Antibody recognition of endoribonuclease YbeY

A glutamate projected from a strand of the target, endoribonuclease YbeY of Sphingorhabdus lutea, into a cluster of hydroxyl groups on the starting antibody Fv. All structures and binding outcomes here were computed, not measured.

Target sequence: MWHIEDDSEEQENFEQYVARAVIAAFEHSKYHRAFKSAKHIEISILFSNDENIHQLNKEYRQKDKPTNILSFPMVDEDELSMDGDNQSLSTPILMLGDLALAHETIQRECAEKDWPLRDYLAHLIIHGTLHLLGMDHIDDNEAEIMEGQEIKALASLGIANPYS

Starting Fv: VH: EVQLAESGGGLVQPGGSLRLSCAASGFLFEFYIMHWVRQVTGNGLEWVSTISLSNSTYYSDSVKGRFTVSRENAKNALFLQINGLRAGDTAVYYCARGGHDRPLRTGLWGRGTLVTVSS VL: DIQMTQSPSSLSASLGDRVTITCRASQTIRKRLNWYQQKPGKAPKLLIYGASKLHIGVPSRFSGSGSGTDFTLTISSLQPEDFATYYCQQSRRFISMTFGQGTRLEIK

The predicted pose of the binder on its target:
């Protein structure tokens, strides 16, 4: 089990913190109305290791190396879009998809950045959740939009802008 | 070798129970959504149940409240507890591996295990 | 739920024939449709996913087309091993996925 240490040492458990990061990402996305309308939102977050993530990255992304996080979206834009006439979702249950995180890579990157693990983890989860919602950062314009939403979601958790 | 193998089927009286098992090998089981699909002899395929990576469970209306899907990732095993069995539950039960990609394809199936509910 | 209706329910054909099987969804599923082949006593085998993409190892004589509500599976030149039952399956809604009732392809 991954452990988060923080100067505040608040009573929030790990699962609650992860959920807050997912919620923050969704609420600050262009699909925030879908968030409020869904009866059930499913996301699976697997806290794993470099070996497993390396295998998945090779198999699904054709990259023979570990990475910090992989996102596997399961929802399409029309499932996230409100019906303009009825202001309702086409389905009350949203299966966003899966995130898989590599413990060792995240620890190394966190140490390199000199960040609290708590803050870096929230950033990765927000980033991954925006990918599950269909966002990308292939070009500079997409990157600026996505980073802007990440900044807002992180601010709602009391975390400073990671891009400054 | 990538494969799935079901077991636990058999003959049971109406109202009875069985526990079906599916042994997985050759892949990272914990990273896959798993399904149960059944087939009544001479009829088509019917989705029964799904379990996600986070152990969220989903059931068709025909089995809600009677069937329970579970998984033990450490054992690479999927289970289906089937209670309150009726004649209409007589079928071959398959386990199937869900994909991580859109469109959620099911490319790996077990051979199935037969459940017969005698009246 | 999204109902899937296949046509025809059964079909007789000769070796070398071009065979077409159709599937209609009760509401749009975009291209979220899979085709399966099933032989007696065997599990279903995935042929086509995403309406038109061939699953690994499936012969190129199989093809799929369609979008929205109307979909087609085509076998360009029927081989002896192709006599089976074929199912379409909507894959847009993972939780309530549904199959067509099947099309039995028999030797003439």
């Amino acid at each position: 089990m991954w452990h988060i240490e923080d100067d505040s040492e608040e009573q929030e458990n790990f699962e609650q913190y992860v959920a807050r990061a997912v919620i923050a990402a969704f609420e600050h996305s262009k699909y925030h109305r879908a968030f409020k309308s869904a009866k059930h939102i499913e996301i699976s977050i697997l806290f794993s290791n470099d070996e497993n993530i390396h295998q998945l990255n090779k198999e699904y992304r054709q990259k023979d190396k570990p990475t910090n996080i992989l996102s596997f979206p399961m929802v399409d834009e029309d499932e996230l879009s409100m019906d303009g006439d009825n202001q309702s979702l086409s389905t009350p249950i949203l299966m966003l998809g899966d995130l898989a995180l590599a413990h060792e890579t995240i620890q190394r990157e966190c140490a390199e950045k000199d960040w609290p693990l708590r803050d870096y983890l929230a950033h990765l989860i927000i980033h991954g959740t925006l990918h599950l919602l269909g966002m990308d950062h292939i070009d500079d314009n997409e990157a600026e939009i996505m980073e802007g939403q990440e900044i807002k979601a992180l601010a709602s958790l009391g975390i400073a802008n990671p891009y400054s | 070798e990538v494969q799935l193998a079901e077991s636990g089927g058999g003959l049971v009286q109406p109202g009875g129970s069985l526990r079906l098992s599916c042994a997985a090998s050759g892949f990272l089981f914990e990273f896959y959504i798993m399904h149960w699909v059944r087939q009544v002899t001479g009829n088509g395929l019917e989705w029964v149940s799904t379990i996600s990576l986070s152990n969220s469970t989903y059931y068709s209306d025909s089995v809600k409240g009677r069937f329970t899907v579970s998984r033990e990732n450490a054992k690479n095993a999927l289970f289906l507890q089937i209670n309150g069995l009726r004649a209409g539950d007589t079928a071959v039960y398959y386990c199937a591996r869900g994909g991580h990609d859109r469109p959620l394809r099911t490319g790996l199936w077990g051979r199935g295990t037969l459940v017969t509910v005698s009246s | 739920d999204i109902q899937m209706t296949q046509s025809p329910s059964s079909l007789s054909a000769s070796l070398g024939d071009r065979v077409t099987i159709t599937c209609r969804a009760s509401q749009t599923i975009r291209k979220r449709l899979n085709w399966y082949q099933q032989k007696p006593g065997k599990a279903p085998k995935l042929l086509i996913y995403g309406a038109s993409k061939l699953h690994i190892g499936v012969p190129s004589r199989f093809s799929g087309s369609g979008s929205g509500t109307d979909f087609t599976l085509t076998i360009s030149s029927l081989q002896p091993e192709d006599f089976a039952t074929y199912y379409c399956q909507q894959s847009r809604r993972f939780i309530s996925m549904t199959f067509g009732q099947g099309t039995r392809l028999e030797i003439k």

Binder residues are marked HC (heavy chain) or LC (light chain), and unmarked residues belong to the target. Numbering is sequential along each chain.

1. HC S54T+Y58F altered two CDR-H2 residues that hydrogen-bonded to that glutamate, Glu42; the tyrosine also touched Met95. Predicted binding was judged worse than that of the incumbent, the best design so far. HC Thr54 kept its bond and touched Ser44, while HC Phe58 lay against Ile93 and Met95. The missing tyrosine hydroxyl was the likelier cost.

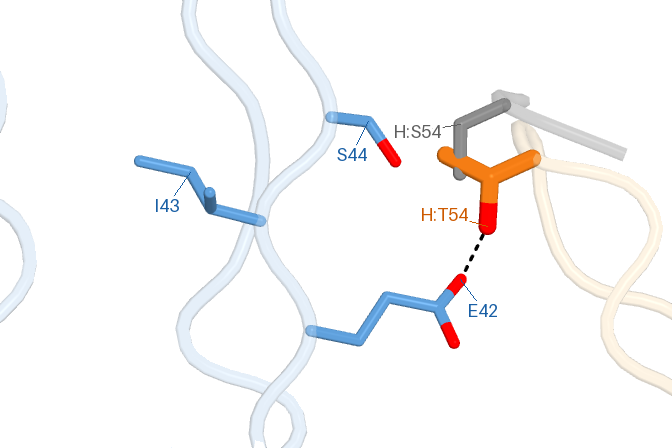
HC S54T beside Glu42, Ile43 and Ser44, with the old side chain gray, the new one orange and target residues blue. Here and below, any dashes link polar atoms that lie close in one sampled model; the text goes by what most predictions agree on, which may be fewer bonds.

2. HC E30N + LC R92S replaced a glutamate that grazed Leu46, Ser48 and Asn52, and an arginine that grazed Asp78, Glu79 and Ser90. The swaps were predicted to leave a poorer binder. The new residues only brushed Leu46 and Glu79, respectively. Removing a positive charge near acidic residues may have mattered, but such faint contacts explained little.

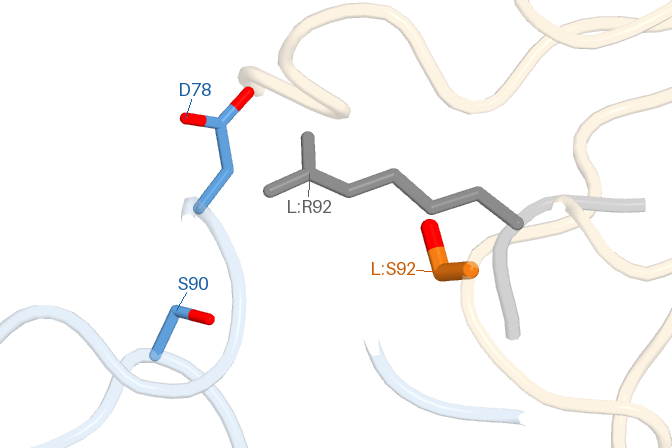
LC R92S with Asp78 and Ser90.

3. HC S52R+H100L changed a serine bonded to Glu42 and a histidine that rested on Tyr60 and Phe72 while hydrogen-bonding to Asp98. In the model, this candidate performed worse than the incumbent. HC Arg52 formed salt bridges with Glu42 and Asp98, and HC Leu100 kept only the aromatic contacts. HC Ser54 lost its bond to Glu42, suggesting that arginine crowded the hydroxyl cluster.

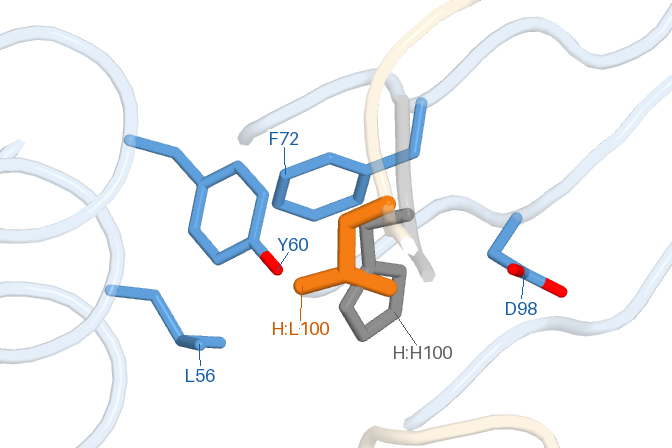
HC H100L among Leu56, Tyr60, Phe72 and Asp98.

4. HC F31L+R102D exchanged a ring seated among Leu46, Asn52, Leu56 and Ala100, and an arginine lying along Pro73 to Val75, bonded to the Val75 backbone. The candidate was predicted to underperform the incumbent by a wide margin. No reliable binding arrangement emerged. Poorer filling of the hydrophobic patch, or a new negative charge near Asp76, could have been responsible.

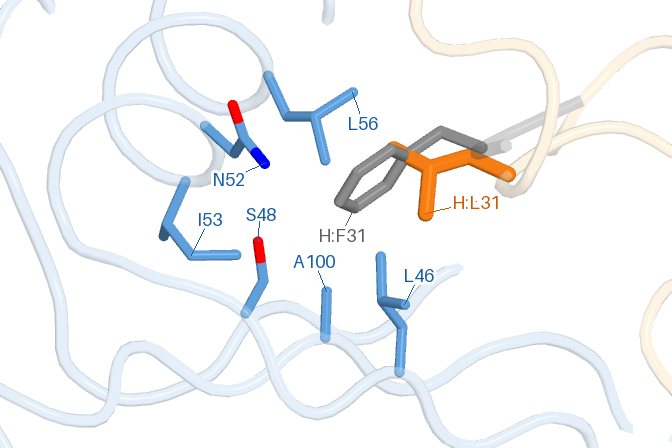
HC F31L with Leu46, Asn52, Leu56 and Ala100.

5. HC I33Q+N55G replaced an isoleucine touching Met74 and an asparagine with no lasting target contact. Computed binding was judged better, and the candidate became the incumbent. HC Gln33 still touched Met74, and HC Gly55 had no steady partner. Elsewhere, HC His100 settled against Asp98, HC Asp101 against Tyr60 and LC Arg30 against Asp76. The benefit may have come through loop adjustment, from either swap.

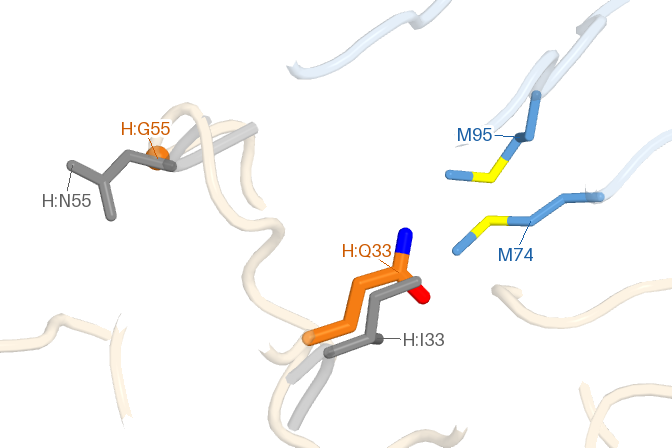
HC I33Q+N55G with Met74 and Met95.

6. HC S52T + LC R32K changed a serine bonded to Glu42 and an arginine paired with Asp76. The swaps were predicted to make a better binder, and both were carried forward. HC Thr52 leaned on Glu42, HC Ser54 gained a bond to Ser44, and LC Lys32 formed salt bridges with Asp76, Asp78 and Glu79. Lysine's compact charged tip plausibly suited this acidic cluster, though neither swap was tested alone.

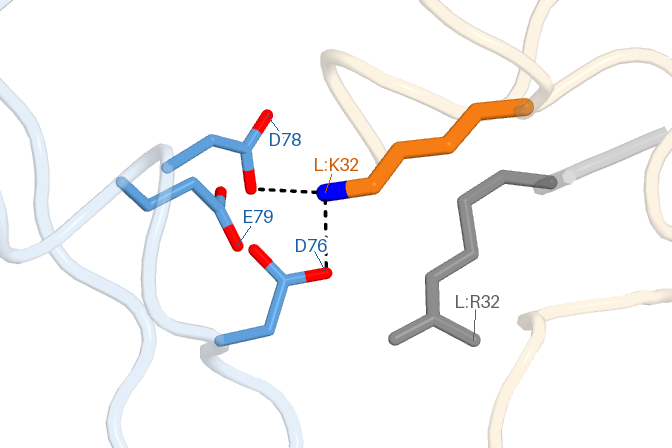
LC R32K with Asp76, Asp78 and Glu79.

7. HC E30G + LC R30S removed a glutamate that now touched Leu46 and bonded to Asn52, and an arginine paired with Asp78. As modelled, the candidate performed about on par with the incumbent, which stayed. HC Gly30 only skimmed Leu46, while LC Ser30 hydrogen-bonded to Asp78. That bond may have partly offset the light chain's lost salt bridges to Asp78.

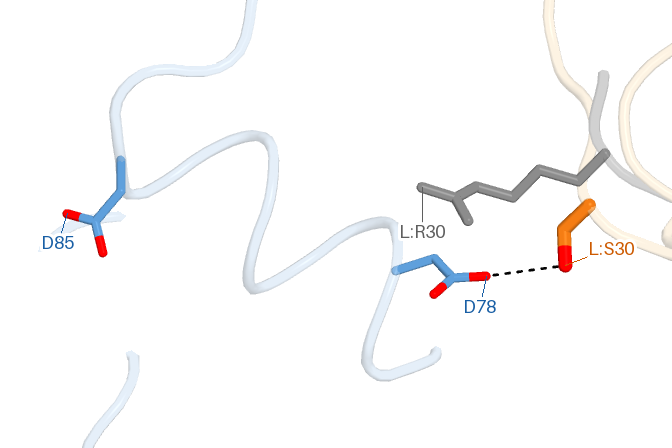
LC R30S with Asp78 and Asp85.

8. HC Y58M + LC R30S removed the same arginine, together with the tyrosine now hydrogen-bonded to His40 and Glu42. This candidate was expected to underperform the incumbent. HC Met58 lay on Ile93 instead, HC Thr52 lost its contact with Glu42, and LC Ser30 scarcely reached Asp78. Since the LC swap had been tolerated in candidate 7, suspicion fell on losing the tyrosine.

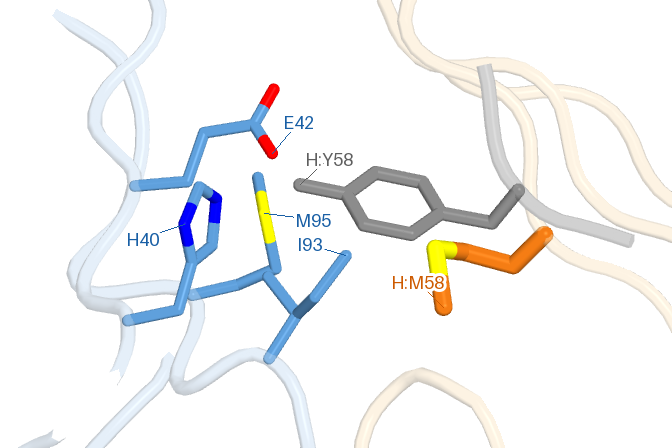
HC Y58M with His40, Glu42, Ile93 and Met95.

9. HC Y58F + LC I95T took the hydroxyl from that tyrosine and shortened an isoleucine resting on Ile93 and Met95. Modelled binding was judged worse than the incumbent's. HC Phe58 touched His40 and Ile93 without hydrogen bonds, and LC Thr95 hardly met Ile93. The result again suggested a role for the hydroxyl, although lost hydrophobic contact could also have contributed.

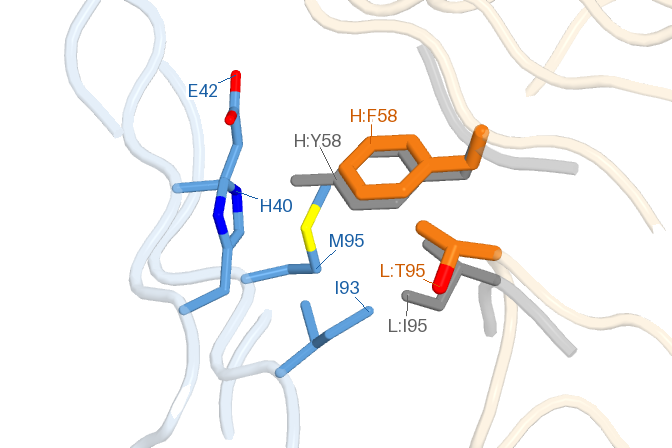
HC Y58F + LC I95T with His40, Glu42, Ile93 and Met95.

10. HC L28Y+S56N enlarged a leucine lying on helix residues Asn52, Gln55 and Leu56, and a serine bonded to Glu42. The swaps were predicted to leave a poorer binder. HC Asn56 kept the bond, but HC Tyr28 turned toward Leu46 and bonded to Ser48, leaving Gln55 and Leu56. HC Glu30 also lost its bond to Asn52. Leucine probably fitted the helix surface better.

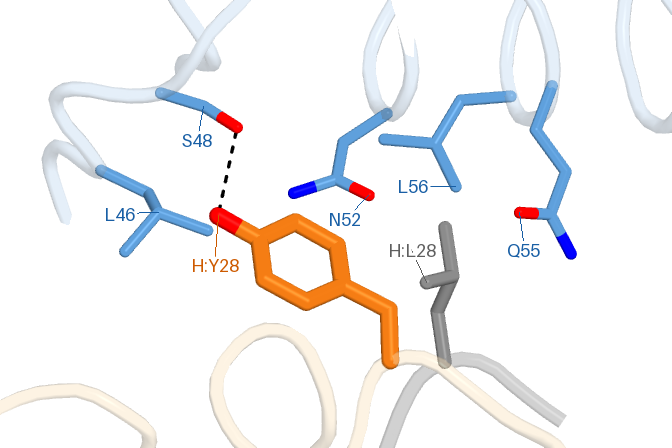
HC L28Y with Leu46, Ser48, Asn52, Gln55 and Leu56.

11. HC F31W+S54G enlarged the ring on Leu46, Leu56 and Ala100, and removed a hydroxyl bonded to Glu42 and Ser44. In the prediction, the candidate performed worse than the incumbent. HC Trp31 additionally reached Phe72, Asp98 and Leu99, whereas HC Gly54 merely brushed Ser44. Either the broader packing failed to repay the lost hydrogen bonds, or the indole itself disturbed its neighbours.

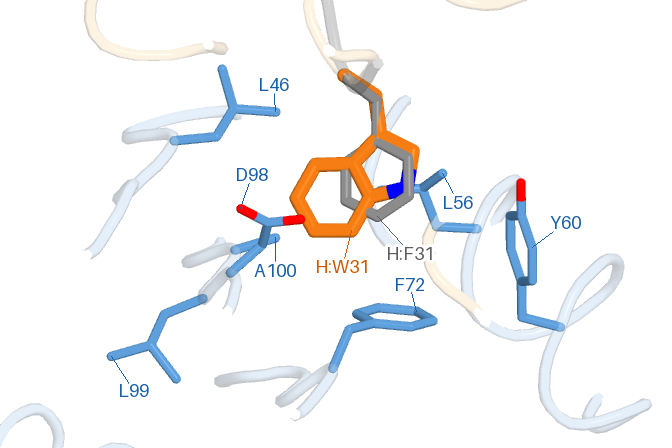
HC F31W with Leu46, Leu56, Phe72, Asp98, Leu99 and Ala100.

12. HC F31M+S56E replaced the same ring and another serine bonded to Glu42. The candidate was computed to underperform the incumbent severely. It could not be placed on the target with confidence. A carboxylate beside Glu42 would likely be repelled, and flexible methionine may have been a poor substitute for a flat ring.

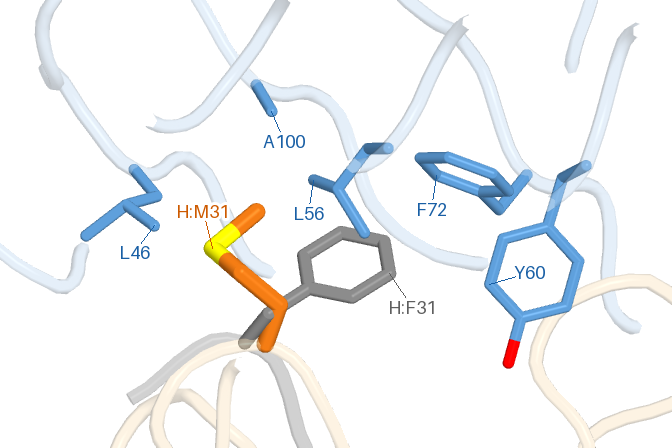
HC F31M with Leu46, Leu56, Tyr60, Phe72 and Ala100.

13. HC G55F+H100L+T106F changed two residues without steady target contacts, plus the histidine that touched Tyr60 and Phe72 and bonded to Asp98. Predicted binding was judged better, and all three swaps were kept. HC Leu100 lay against both aromatic rings without the Asp98 bond, and neither phenylalanine found a lasting partner. HC Arg102 gained a backbone hydrogen bond with Pro73, and LC Arg30 a salt bridge with Asp83. Leucine plausibly suited the aromatic surface, but it had also appeared in candidate 3, so its companions probably mattered.

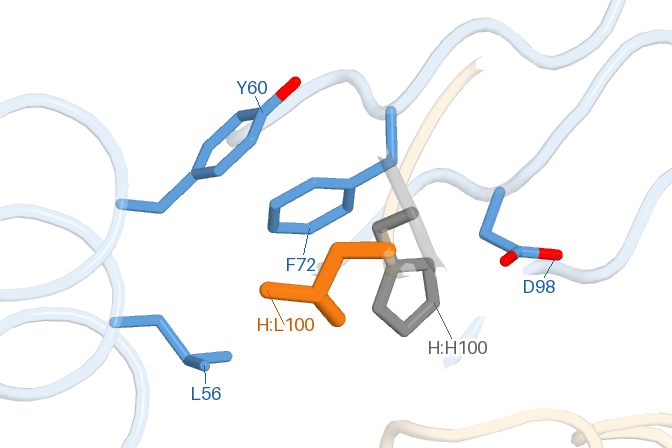
HC H100L with Leu56, Tyr60, Phe72 and Asp98.

14. HC L28Y+T52I+S56R altered the leucine on the helix, the threonine touching Glu42 and a serine bonded to Glu42. The swaps were predicted to leave a far poorer binder. The Fv shifted on the target: HC Arg56 paired with Glu42, but HC Ile52 only grazed Ser44 and Met95, HC Tyr28 kept just Gln55, and HC Phe31 lost Ile53 and Ala100. As in candidate 3, a salt bridge to Glu42 apparently could not compensate for added bulk.

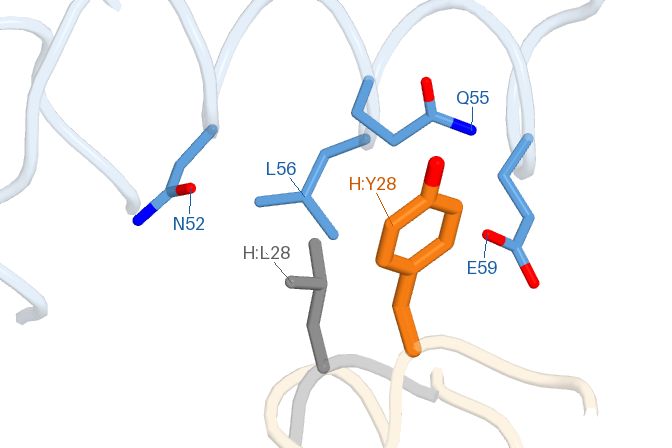
HC L28Y with Asn52, Gln55, Leu56 and Glu59.

Candidate 13 was the best design overall, with a confidently modelled interface and predicted binding far better than at the start. It carried HC I33Q+S52T+N55F+H100L+T106F and LC R32K.

Final Fv: VH: EVQLAESGGGLVQPGGSLRLSCAASGFLFEFYQMHWVRQVTGNGLEWVSTITLSFSTYYSDSVKGRFTVSRENAKNALFLQINGLRAGDTAVYYCARGGLDRPLRFGLWGRGTLVTVSS VL: DIQMTQSPSSLSASLGDRVTITCRASQTIRKKLNWYQQKPGKAPKLLIYGASKLHIGVPSRFSGSGSGTDFTLTISSLQPEDFATYYCQQSRRFISMTFGQGTRLEIK

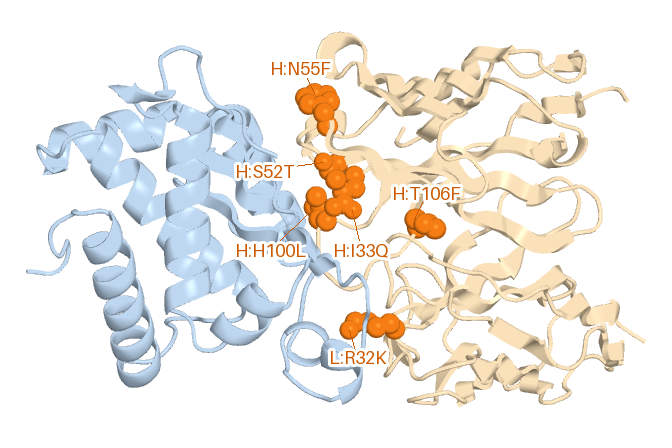
The final complex, with the target pale blue, the binder pale orange and side chains that differ from the start as orange spheres.

Around Glu42, the predictions favored small hydroxyl-bearing residues at HC 52, 54 and 56, and tyrosine at HC 58. On the hydrophobic surface formed by Leu46, Leu56 and Ala100, they favored phenylalanine at HC 31, with leucine at HC 28 on the adjoining helix. The best model also set HC Leu100 against Tyr60 and Phe72, HC Arg102 along the Pro73 loop, and LC Phe94 and LC Ile95 on Met95 and Ile93. The acidic stretch from Asp76 to Asp85 was met by positive charge, notably LC Lys32, although LC Arg30 appeared replaceable.

The predictions disfavored bulky or charged residues beside Glu42, removal of the hydroxyls there, and replacement of HC Leu28 or HC Phe31. Because every candidate combined swaps, each of these preferences remained an inference.